Target, the bacterial transcriptional regulator GltC: MDLRQLEYIVEIAEEKNITKAAKKLYITQSALNQTLLKLEKEIGEPLFERSKLNLYLTEIGKIYVEEAKKILEIKKKHMKKLMR

Starting nanobody (both chains are numbered sequentially): EVQLVESGGGLVQAGGSLRLSCAASGFTSSKLYYYWYRQAPGKEREWVAAIYDDGHKLYADSVKGRFTISRDNSKNTVYLQMNSLKPEDTAVYYCNVYYISDDEEDESYWGQGTQVTVSS

Modelled complex:
């Protein structure tokens, strides 16, 4: 599991929009979308429900994002210890 | 103007088959992602199947082996072949399309739904 992939999916969930998340991450929307779709193919289910206004997390999407945030927080704490 | 028109719903006996269609028009992208959802009375809408722009297909566990999603590139139409139908499959079935427009905006559209009723 690539930590970059975790960051990307969390950002989509926060922005509720792939294009806006891609801008915030400084990557193309195509690259971000392909990362999401690759993960959805691996899991076998969509992580987001596509409403007209926003992307909303599916049930599996909520689980993924909750666990991804925990992993990213552990990384953040580790890096802070190294940089001090 | 983007339009999605669903058809093919109806009443069928358990064990029977139906084929749903979703005709799509008005899109500015060829990279379209199609989804089928369903909503039974008194229940939340649930995902059923998806077909991605590269042809990859995904199915909910409850329908694997019974339902097949497909698309006809010449007609810009997506199908849901539903076999071995059960009363639990009774729901309004919705087609959903997602894409990123040429203006780099996320776009999502829903059809009006088609009723599927499976009697014992």
């Amino acid at each position: 599991m690539d930590l970059r992939q975790l960051e990307y999916i969390v950002e989509i969930a926060e922005e509720k929009n792939i294009t806006k998340a891609a801008k915030k991450l400084y990557i193309t929307q195509s690259a971000l979308n392909q990362t999401l779709l690759k993960l959805e193919k691996e899991i076998g289910e969509p992580l987001f429900e596509r409403s007209k206004l926003n992307l909303y997390l599916t049930e599996i999407g909520k689980i993924y994002v909750e666990e991804a945030k925990k992993i990213l927080e552990i990384k953040k704490k580790h890096m802070k210890k190294l940089m001090r | 103007e983007v339009q999605l028109v669903e058809s093919g719903g109806g009443l069928v006996q358990a064990g029977g088959s139906l084929r749903l269609s979703c005709a799509a028009s008005g899109f500015t992208s060829s990279k379209l992602y199609y989804y089928w959802y369903r909503q039974a009375p008194g229940k939340e809408r649930e995902w059923v199947a998806a077909i991605y722009d590269d042809g990859h297909k995904l199915y909910a566990d409850s329908v694997k082996g019974r339902f097949t999603i497909s698309r006809d590139n010449s007609k810009n139409t997506v199908y849901l072949q539903m076999n071995s139908l059960k009363p639990e499959d009774t729901a309004v079935y919705y087609c959903n399309v997602y894409y990123i427009s040429d203006d780099e905006e996320d776009e999502s559209y829903w059809g009006q739904g088609t009723q599927v009723t499976v009697s014992s």

All structures and outcomes described here came from computer models, and none was tested in the laboratory.

## Mutant 1

The nanobody received Tyr35Asn + Tyr98Leu + Glu104Arg + Asp106Gln. Both tyrosines had packed on GltC's Arg50, Glu104 had grazed Thr19 and Gln29, and Asp106 had hydrogen-bonded to Thr19 and the Ile18 backbone. The mutant ranked far lower than the baseline, initially the starting design. No reliable pose emerged, perhaps because Arg50 lost two aromatic partners.

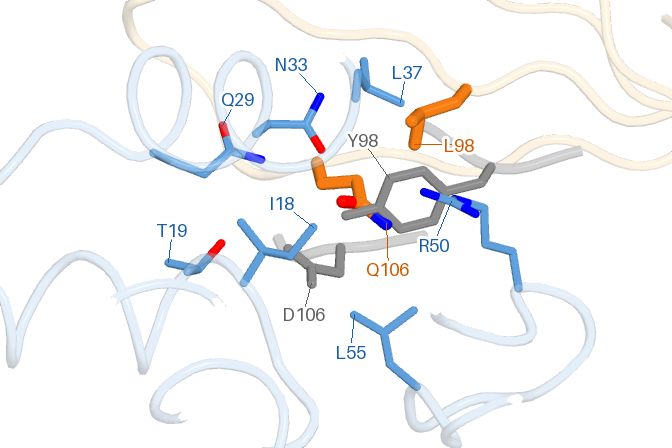
Asp106Gln and Tyr98Leu near GltC's Thr19 and Arg50, with old side chains gray, new ones orange and target residues blue. The close-ups each come from a single predicted structure, whose polar contacts are dashed; only those that persist from model to model count as bonds in the text.

## Mutant 2

In His56Phe + Ser108Tyr, the histidine had rested on the target's Lys41, and the serine had hydrogen-bonded to the Arg50 backbone. Predicted binding was much weaker. Phe56 still touched Lys41, while Tyr108 lay against Arg50, Ser51 and Leu55 without the hydrogen bond. Added bulk may have suited this strand poorly.

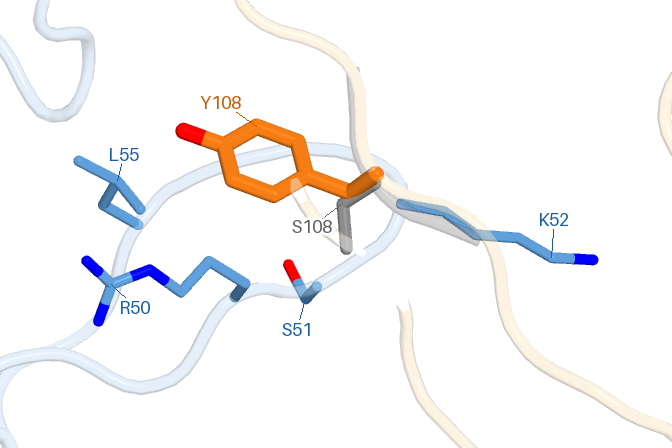
Ser108Tyr beside GltC's Arg50, Ser51 and Leu55.

## Mutant 3

Asp54Gln + Leu58Lys + Glu105Gln + Ser108Lys replaced residues that had, respectively, formed a salt bridge with GltC's Lys41, packed on Gly44 and Glu45, brushed Thr19, and bonded to Arg50. The predicted effect was strongly negative. Docking became uncertain, possibly through loss of the salt bridge and added positive charge near basic target residues.

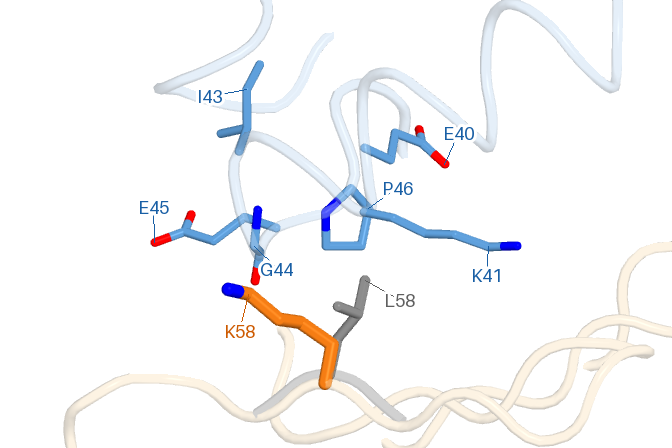
Leu58Lys near GltC's Gly44 and Glu45, overlaid on the baseline pose.

## Mutant 4

Next came Tyr52Asn + Leu58Val + Tyr59Arg + Tyr98Phe. Tyr52 had covered the target's Leu37, Glu40 and Lys41, Leu58 and marginally Tyr59 had met Gly44, and Tyr98 had touched Arg50. The combination ranked far lower and could not be placed reliably. Asparagine was probably too small to cover the helix as tyrosine had.

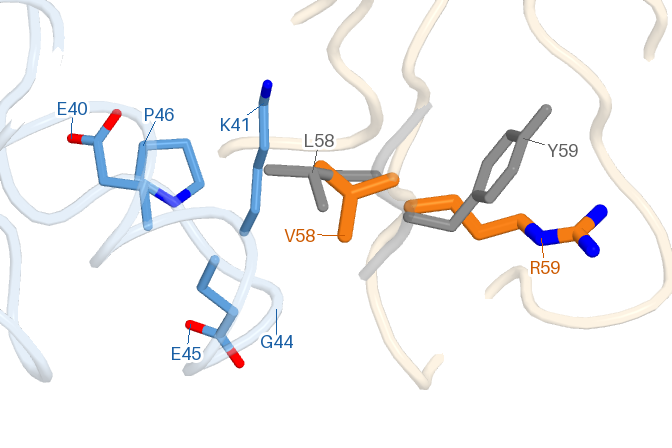
Leu58Val and Tyr59Arg near GltC's Gly44, overlaid on the baseline pose.

## Mutant 5

Tyr35Trp + Leu58Tyr + Tyr98Phe + Asp106Gly altered the nanobody's contacts with GltC's Pro46 and Arg50, Gly44 and Glu45, and Ile18 and Thr19. These substitutions were predicted to weaken binding greatly. Without a trustworthy pose, crowding by the larger rings could not be distinguished from loss of polar contacts.

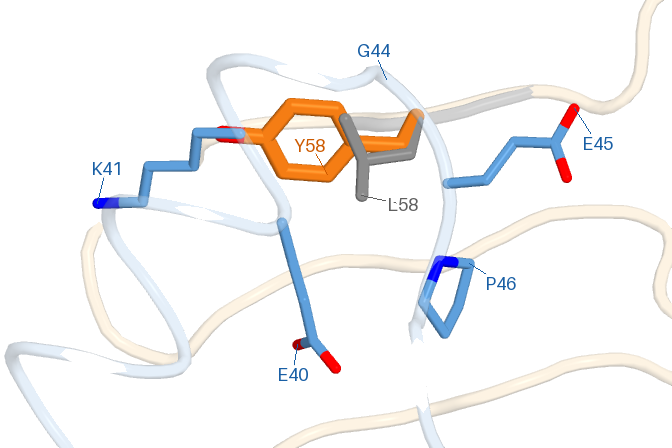
Leu58Tyr near GltC's Gly44 and Glu45, overlaid on the baseline pose.

## Mutant 6

Tyr35Arg + Ser108Thr changed two hydrogen-bond partners of the target's Arg50. The mutant fell far below the baseline in rank. Arg35 gained a salt bridge with Glu40 but put positive charge beside Arg50, and Thr108 lacked the serine's hydrogen bond. The salt bridge from the nanobody's Arg45 to GltC's Glu49 also disappeared. Repulsion and lost bonds plausibly outweighed the gain.

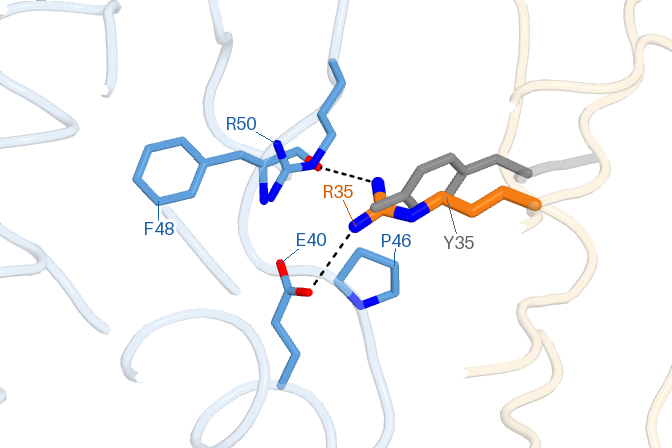
Tyr35Arg among GltC's Glu40, Pro46, Phe48 and Arg50.

## Mutant 7

Glu107Asp + Ser108Gly affected neighbors in the CDR3 loop. Glu107 had made no lasting contact, whereas Ser108 had bonded to GltC's Arg50 backbone. The predicted effect was positive, and the mutant became the baseline. Asp107 packed on Lys52 and hydrogen-bonded to the Leu53 backbone, while Gly108 paired backbone to backbone with Ser51 and Lys52. Removing a side chain probably let the chains approach closely.

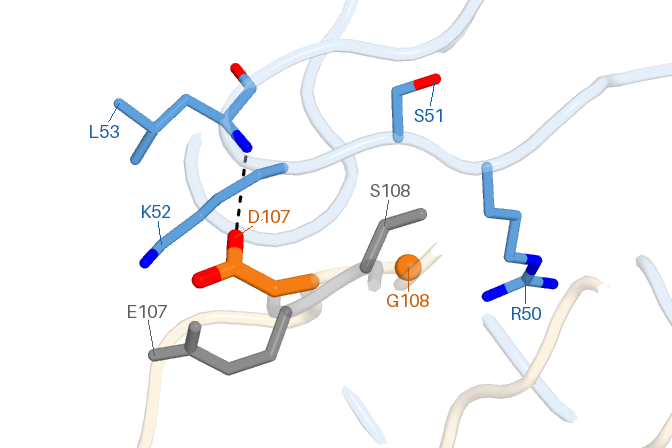
Glu107Asp and Ser108Gly along GltC's Arg50 to Leu53.

## Mutant 8

In Tyr35His + Tyr59Arg + Ser101Asn + Gly108Asp, the tyrosines had touched the target's Pro46 and, faintly, Gly44. Ser101 had bonded through its backbone to Gln29, and Gly108 to Ser51 and Lys52. Predicted binding was far weaker, with no dependable pose. A side chain at 108 may have obstructed the backbone pairing.

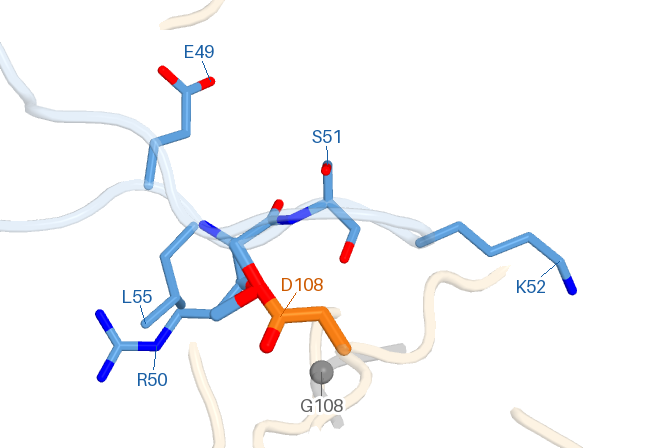
Gly108Asp beside GltC's Ser51 and Lys52.

## Mutant 9

Leu58Thr + Tyr98Asp + Ser101Thr + Asp102Asn replaced partners of GltC's Gly44, Arg50, Gln29 and Ser30. The mutant ranked much lower, and its position was unresolved. Although aspartate could in principle attract Arg50, losing the ring that packed there may have mattered more.

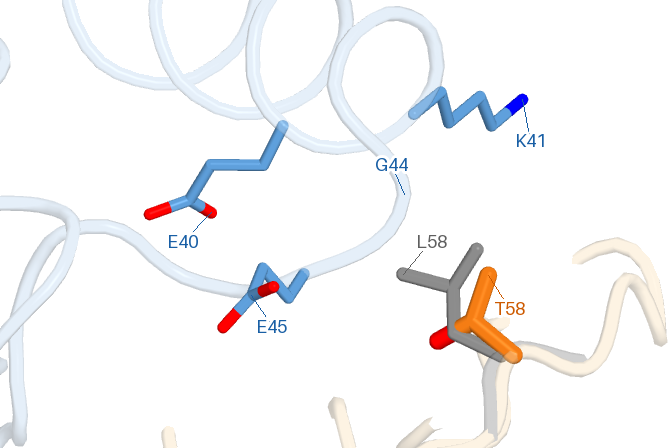
Leu58Thr near GltC's Gly44, overlaid on the baseline pose.

## Mutant 10

Tyr52Arg + Asp54Leu + Ile100Phe + Gly108Ile changed both ends of the site. Tyr52 and Asp54 had engaged the target's Lys41, Ile100 had packed on Ser30 and Asn33, and Gly108 had paired with Ser51 and Lys52. The predicted effect was severely negative. No convincing pose remained, perhaps because Lys41 lost an acidic partner and isoleucine crowded position 108.

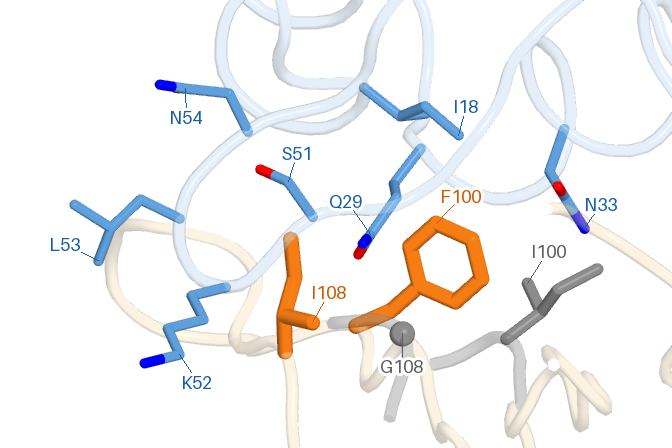
Ile100Phe and Gly108Ile with GltC's Gln29, Asn33, Ser51 and Lys52.

## Mutant 11

Before Leu58Met + Glu105Pro, the leucine had packed on GltC's Gly44, and the glutamate had only skimmed Asn17, Thr19 and Gln29. The pair was predicted to strengthen binding and entered the baseline. Met58 reached both Gly44 and Glu45, Pro105 barely met Thr19, and the nanobody's Asp106 gained a hydrogen bond to Gln29. Methionine's flexible reach or proline's stiffening of CDR3 could have been responsible.

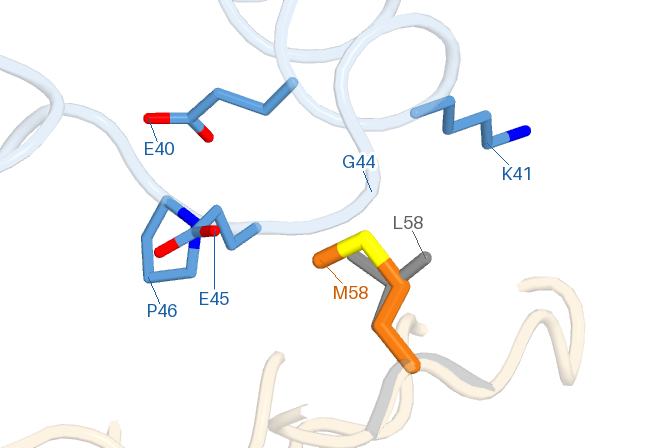
Leu58Met against GltC's Gly44 and Glu45.

## Mutant 12

With Tyr98Arg + Asp107Glu, the outgoing tyrosine had packed on the target's Arg50, and the aspartate had contacted Lys52 and the Leu53 backbone. This mutant ranked lower. Arg98 hydrogen-bonded to Asn33 but sat near the like-charged Arg50, and Glu107 lost the bond to Leu53. Either might have contributed.

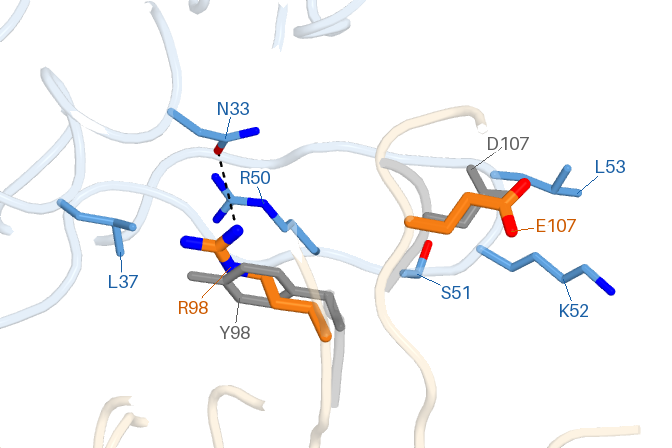
Tyr98Arg and Asp107Glu near GltC's Asn33, Arg50 and Lys52.

## Mutant 13

Tyr52Ser + Asp54Phe removed the ring lying on GltC's Leu37 and Lys41 and the acid paired with Lys41. Predicted binding weakened sharply. The complex could not be modelled with confidence, suggesting that this helix needed the ring, the charge or both.

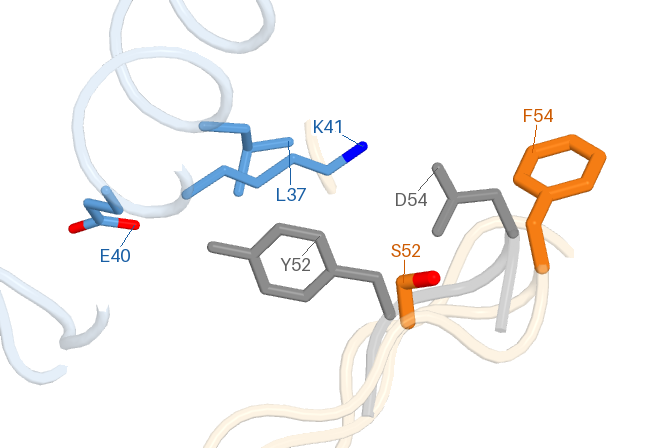
Tyr52Ser and Asp54Phe near GltC's Leu37, Glu40 and Lys41, overlaid on the baseline pose.

## Mutant 14

Asp107Glu + Gly108Ser restored the starting residues where the baseline gripped the target's Ser51 to Leu53. The predicted effect was negative. Glu107 had no stable partner, and Ser108 returned to Arg50 at the expense of the backbone pairing. This supported the value of the earlier pair without separating its members.

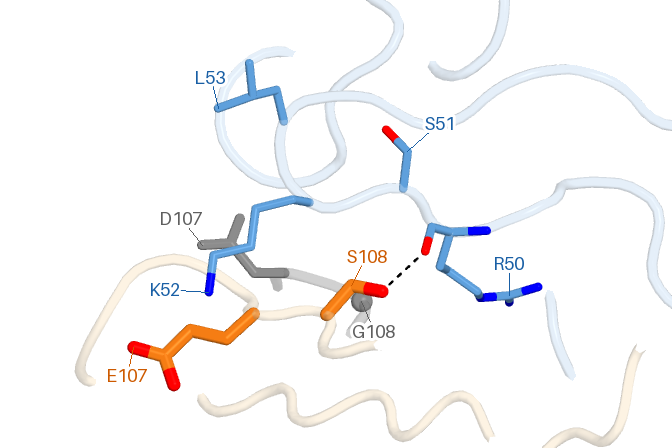
Asp107Glu and Gly108Ser along GltC's Arg50 to Leu53.

## Mutant 15

In Tyr33Ile + Tyr98Trp + Asp106Asn + Asp107Arg, the tyrosines had packed on GltC's Leu37 and Arg50, respectively. Asp106 had bonded to Gln29 and Asn33, and Asp107 had contacted Lys52 and Leu53. The mutant ranked higher and became the baseline.

Trp98 spanned Ile18, Arg50 and Leu55 and hydrogen-bonded to Asn33. Ile33 still met Leu37, Asn106 packed on Ile18 and Gln29 while bonding to Asn33, and Arg107 lay along Lys52 and Leu53. The broad indole plausibly filled a partly hydrophobic space, although no substitution was tested alone.

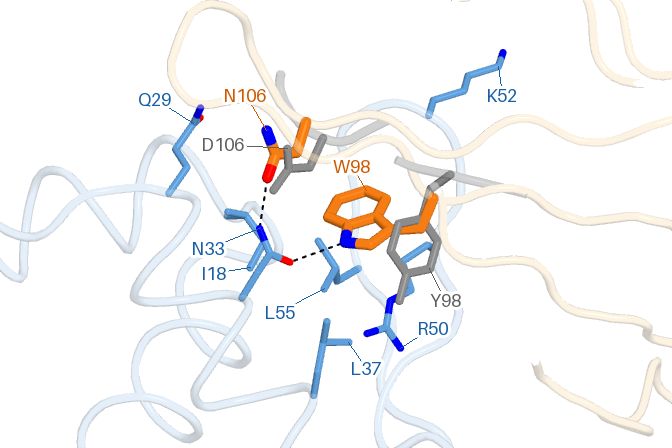
Tyr98Trp and Asp106Asn among GltC's Ile18, Gln29, Asn33, Arg50 and Leu55.

## Mutant 16

Tyr35Ile + Asn106Ile replaced hydrogen-bond partners of the target's Arg50 and Asn33. Binding was predicted to be much weaker. Ile35 scarcely reached Pro46, Ile106 kept only Gln29, and the nanobody's Trp98 lost Ile18, Leu55 and its hydrogen bond. The original residues may have helped to seat the tryptophan.

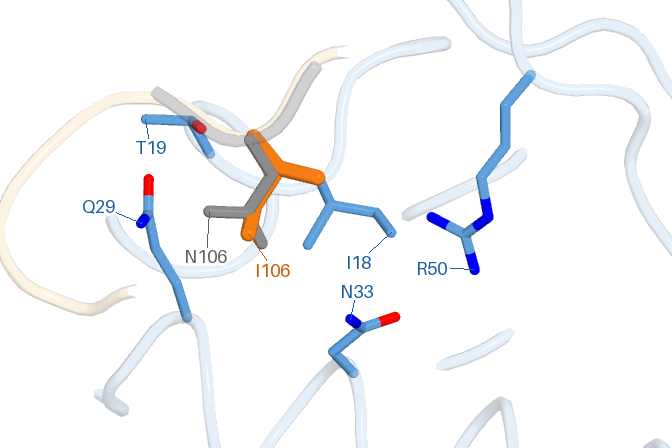
Asn106Ile near GltC's Ile18, Gln29 and Asn33.

## Mutant 17

Tyr35Trp + Tyr52Gln exchanged tyrosines that had packed on and hydrogen-bonded to GltC's Arg50 and Glu40, respectively. The design ranked far lower and yielded no reliable pose. Tyrosine's particular combination of ring size and hydroxyl probably mattered at one or both sites.

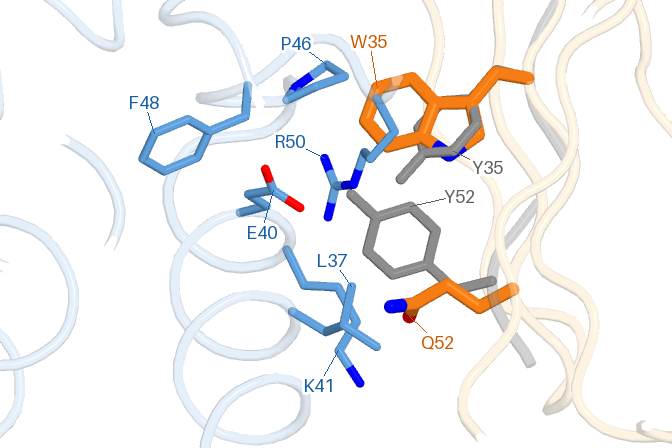
Tyr35Trp and Tyr52Gln near GltC's Glu40, Pro46 and Arg50, overlaid on the baseline pose.

## Mutant 18

In Asn106Lys + Gly108Phe, the asparagine had contacted the target's Ile18, Gln29 and Asn33, and the glycine had bonded to the Lys52 backbone. The predicted effect was strongly negative, and placement was uncertain. Both larger side chains may have kept CDR3 from lying close.

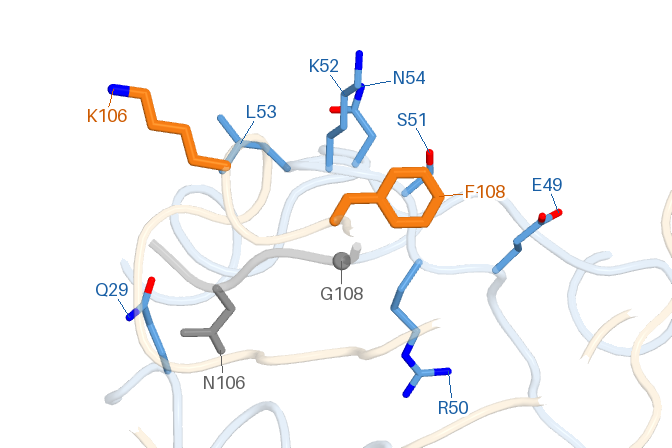
Asn106Lys and Gly108Phe near GltC's Gln29, Ser51 and Lys52.

## The resulting design

Mutant 15 was the best overall, ranking far above the start with a confidently predicted interface. It carried Tyr33Ile + Leu58Met + Tyr98Trp + Glu105Pro + Asp106Asn + Glu107Arg + Ser108Gly.

Final sequence: EVQLVESGGGLVQAGGSLRLSCAASGFTSSKLIYYWYRQAPGKEREWVAAIYDDGHKMYADSVKGRFTISRDNSKNTVYLQMNSLKPEDTAVYYCNVWYISDDEPNRGYWGQGTQVTVSS

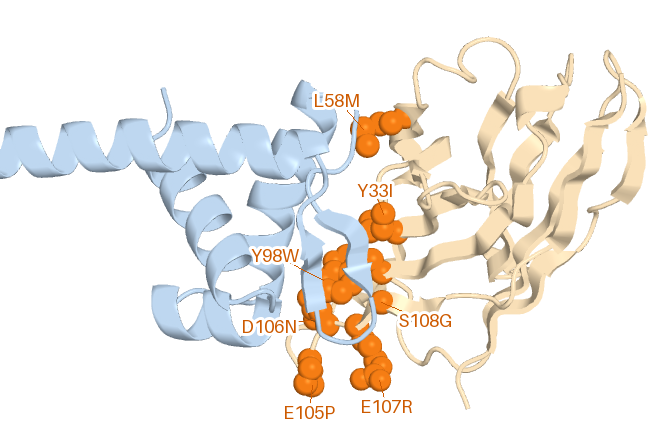
The final complex, with GltC pale blue, the nanobody pale orange and side chains differing from the start as orange spheres.

## What the predictions favored

Because substitutions came in groups, these preferences are inferences. Around GltC's Arg50, the predictions favored Tyr35 for packing and hydrogen bonding, and a large aromatic at 98, with tryptophan also reaching Ile18 and Leu55. On the helix bearing Leu37, Glu40 and Lys41, they favored Tyr52 and an acidic Asp54, with flexible, hydrophobic Met58 over the adjoining Gly44 and Glu45. The nanobody's unchanged Tyr37, Arg45 and Trp47 held the target's Glu49, Glu45 and Pro46.

In CDR3, the preferred pattern was a small polar residue at 106 near GltC's Gln29 and Asn33, aspartate or arginine at 107 against Lys52 and Leu53, and glycine at 108 for backbone pairing. The predictions argued against replacing either Tyr35 or Tyr52, removing the salt bridge to Lys41, placing arginine at 35 or 98 beside Arg50, and adding bulk at 108.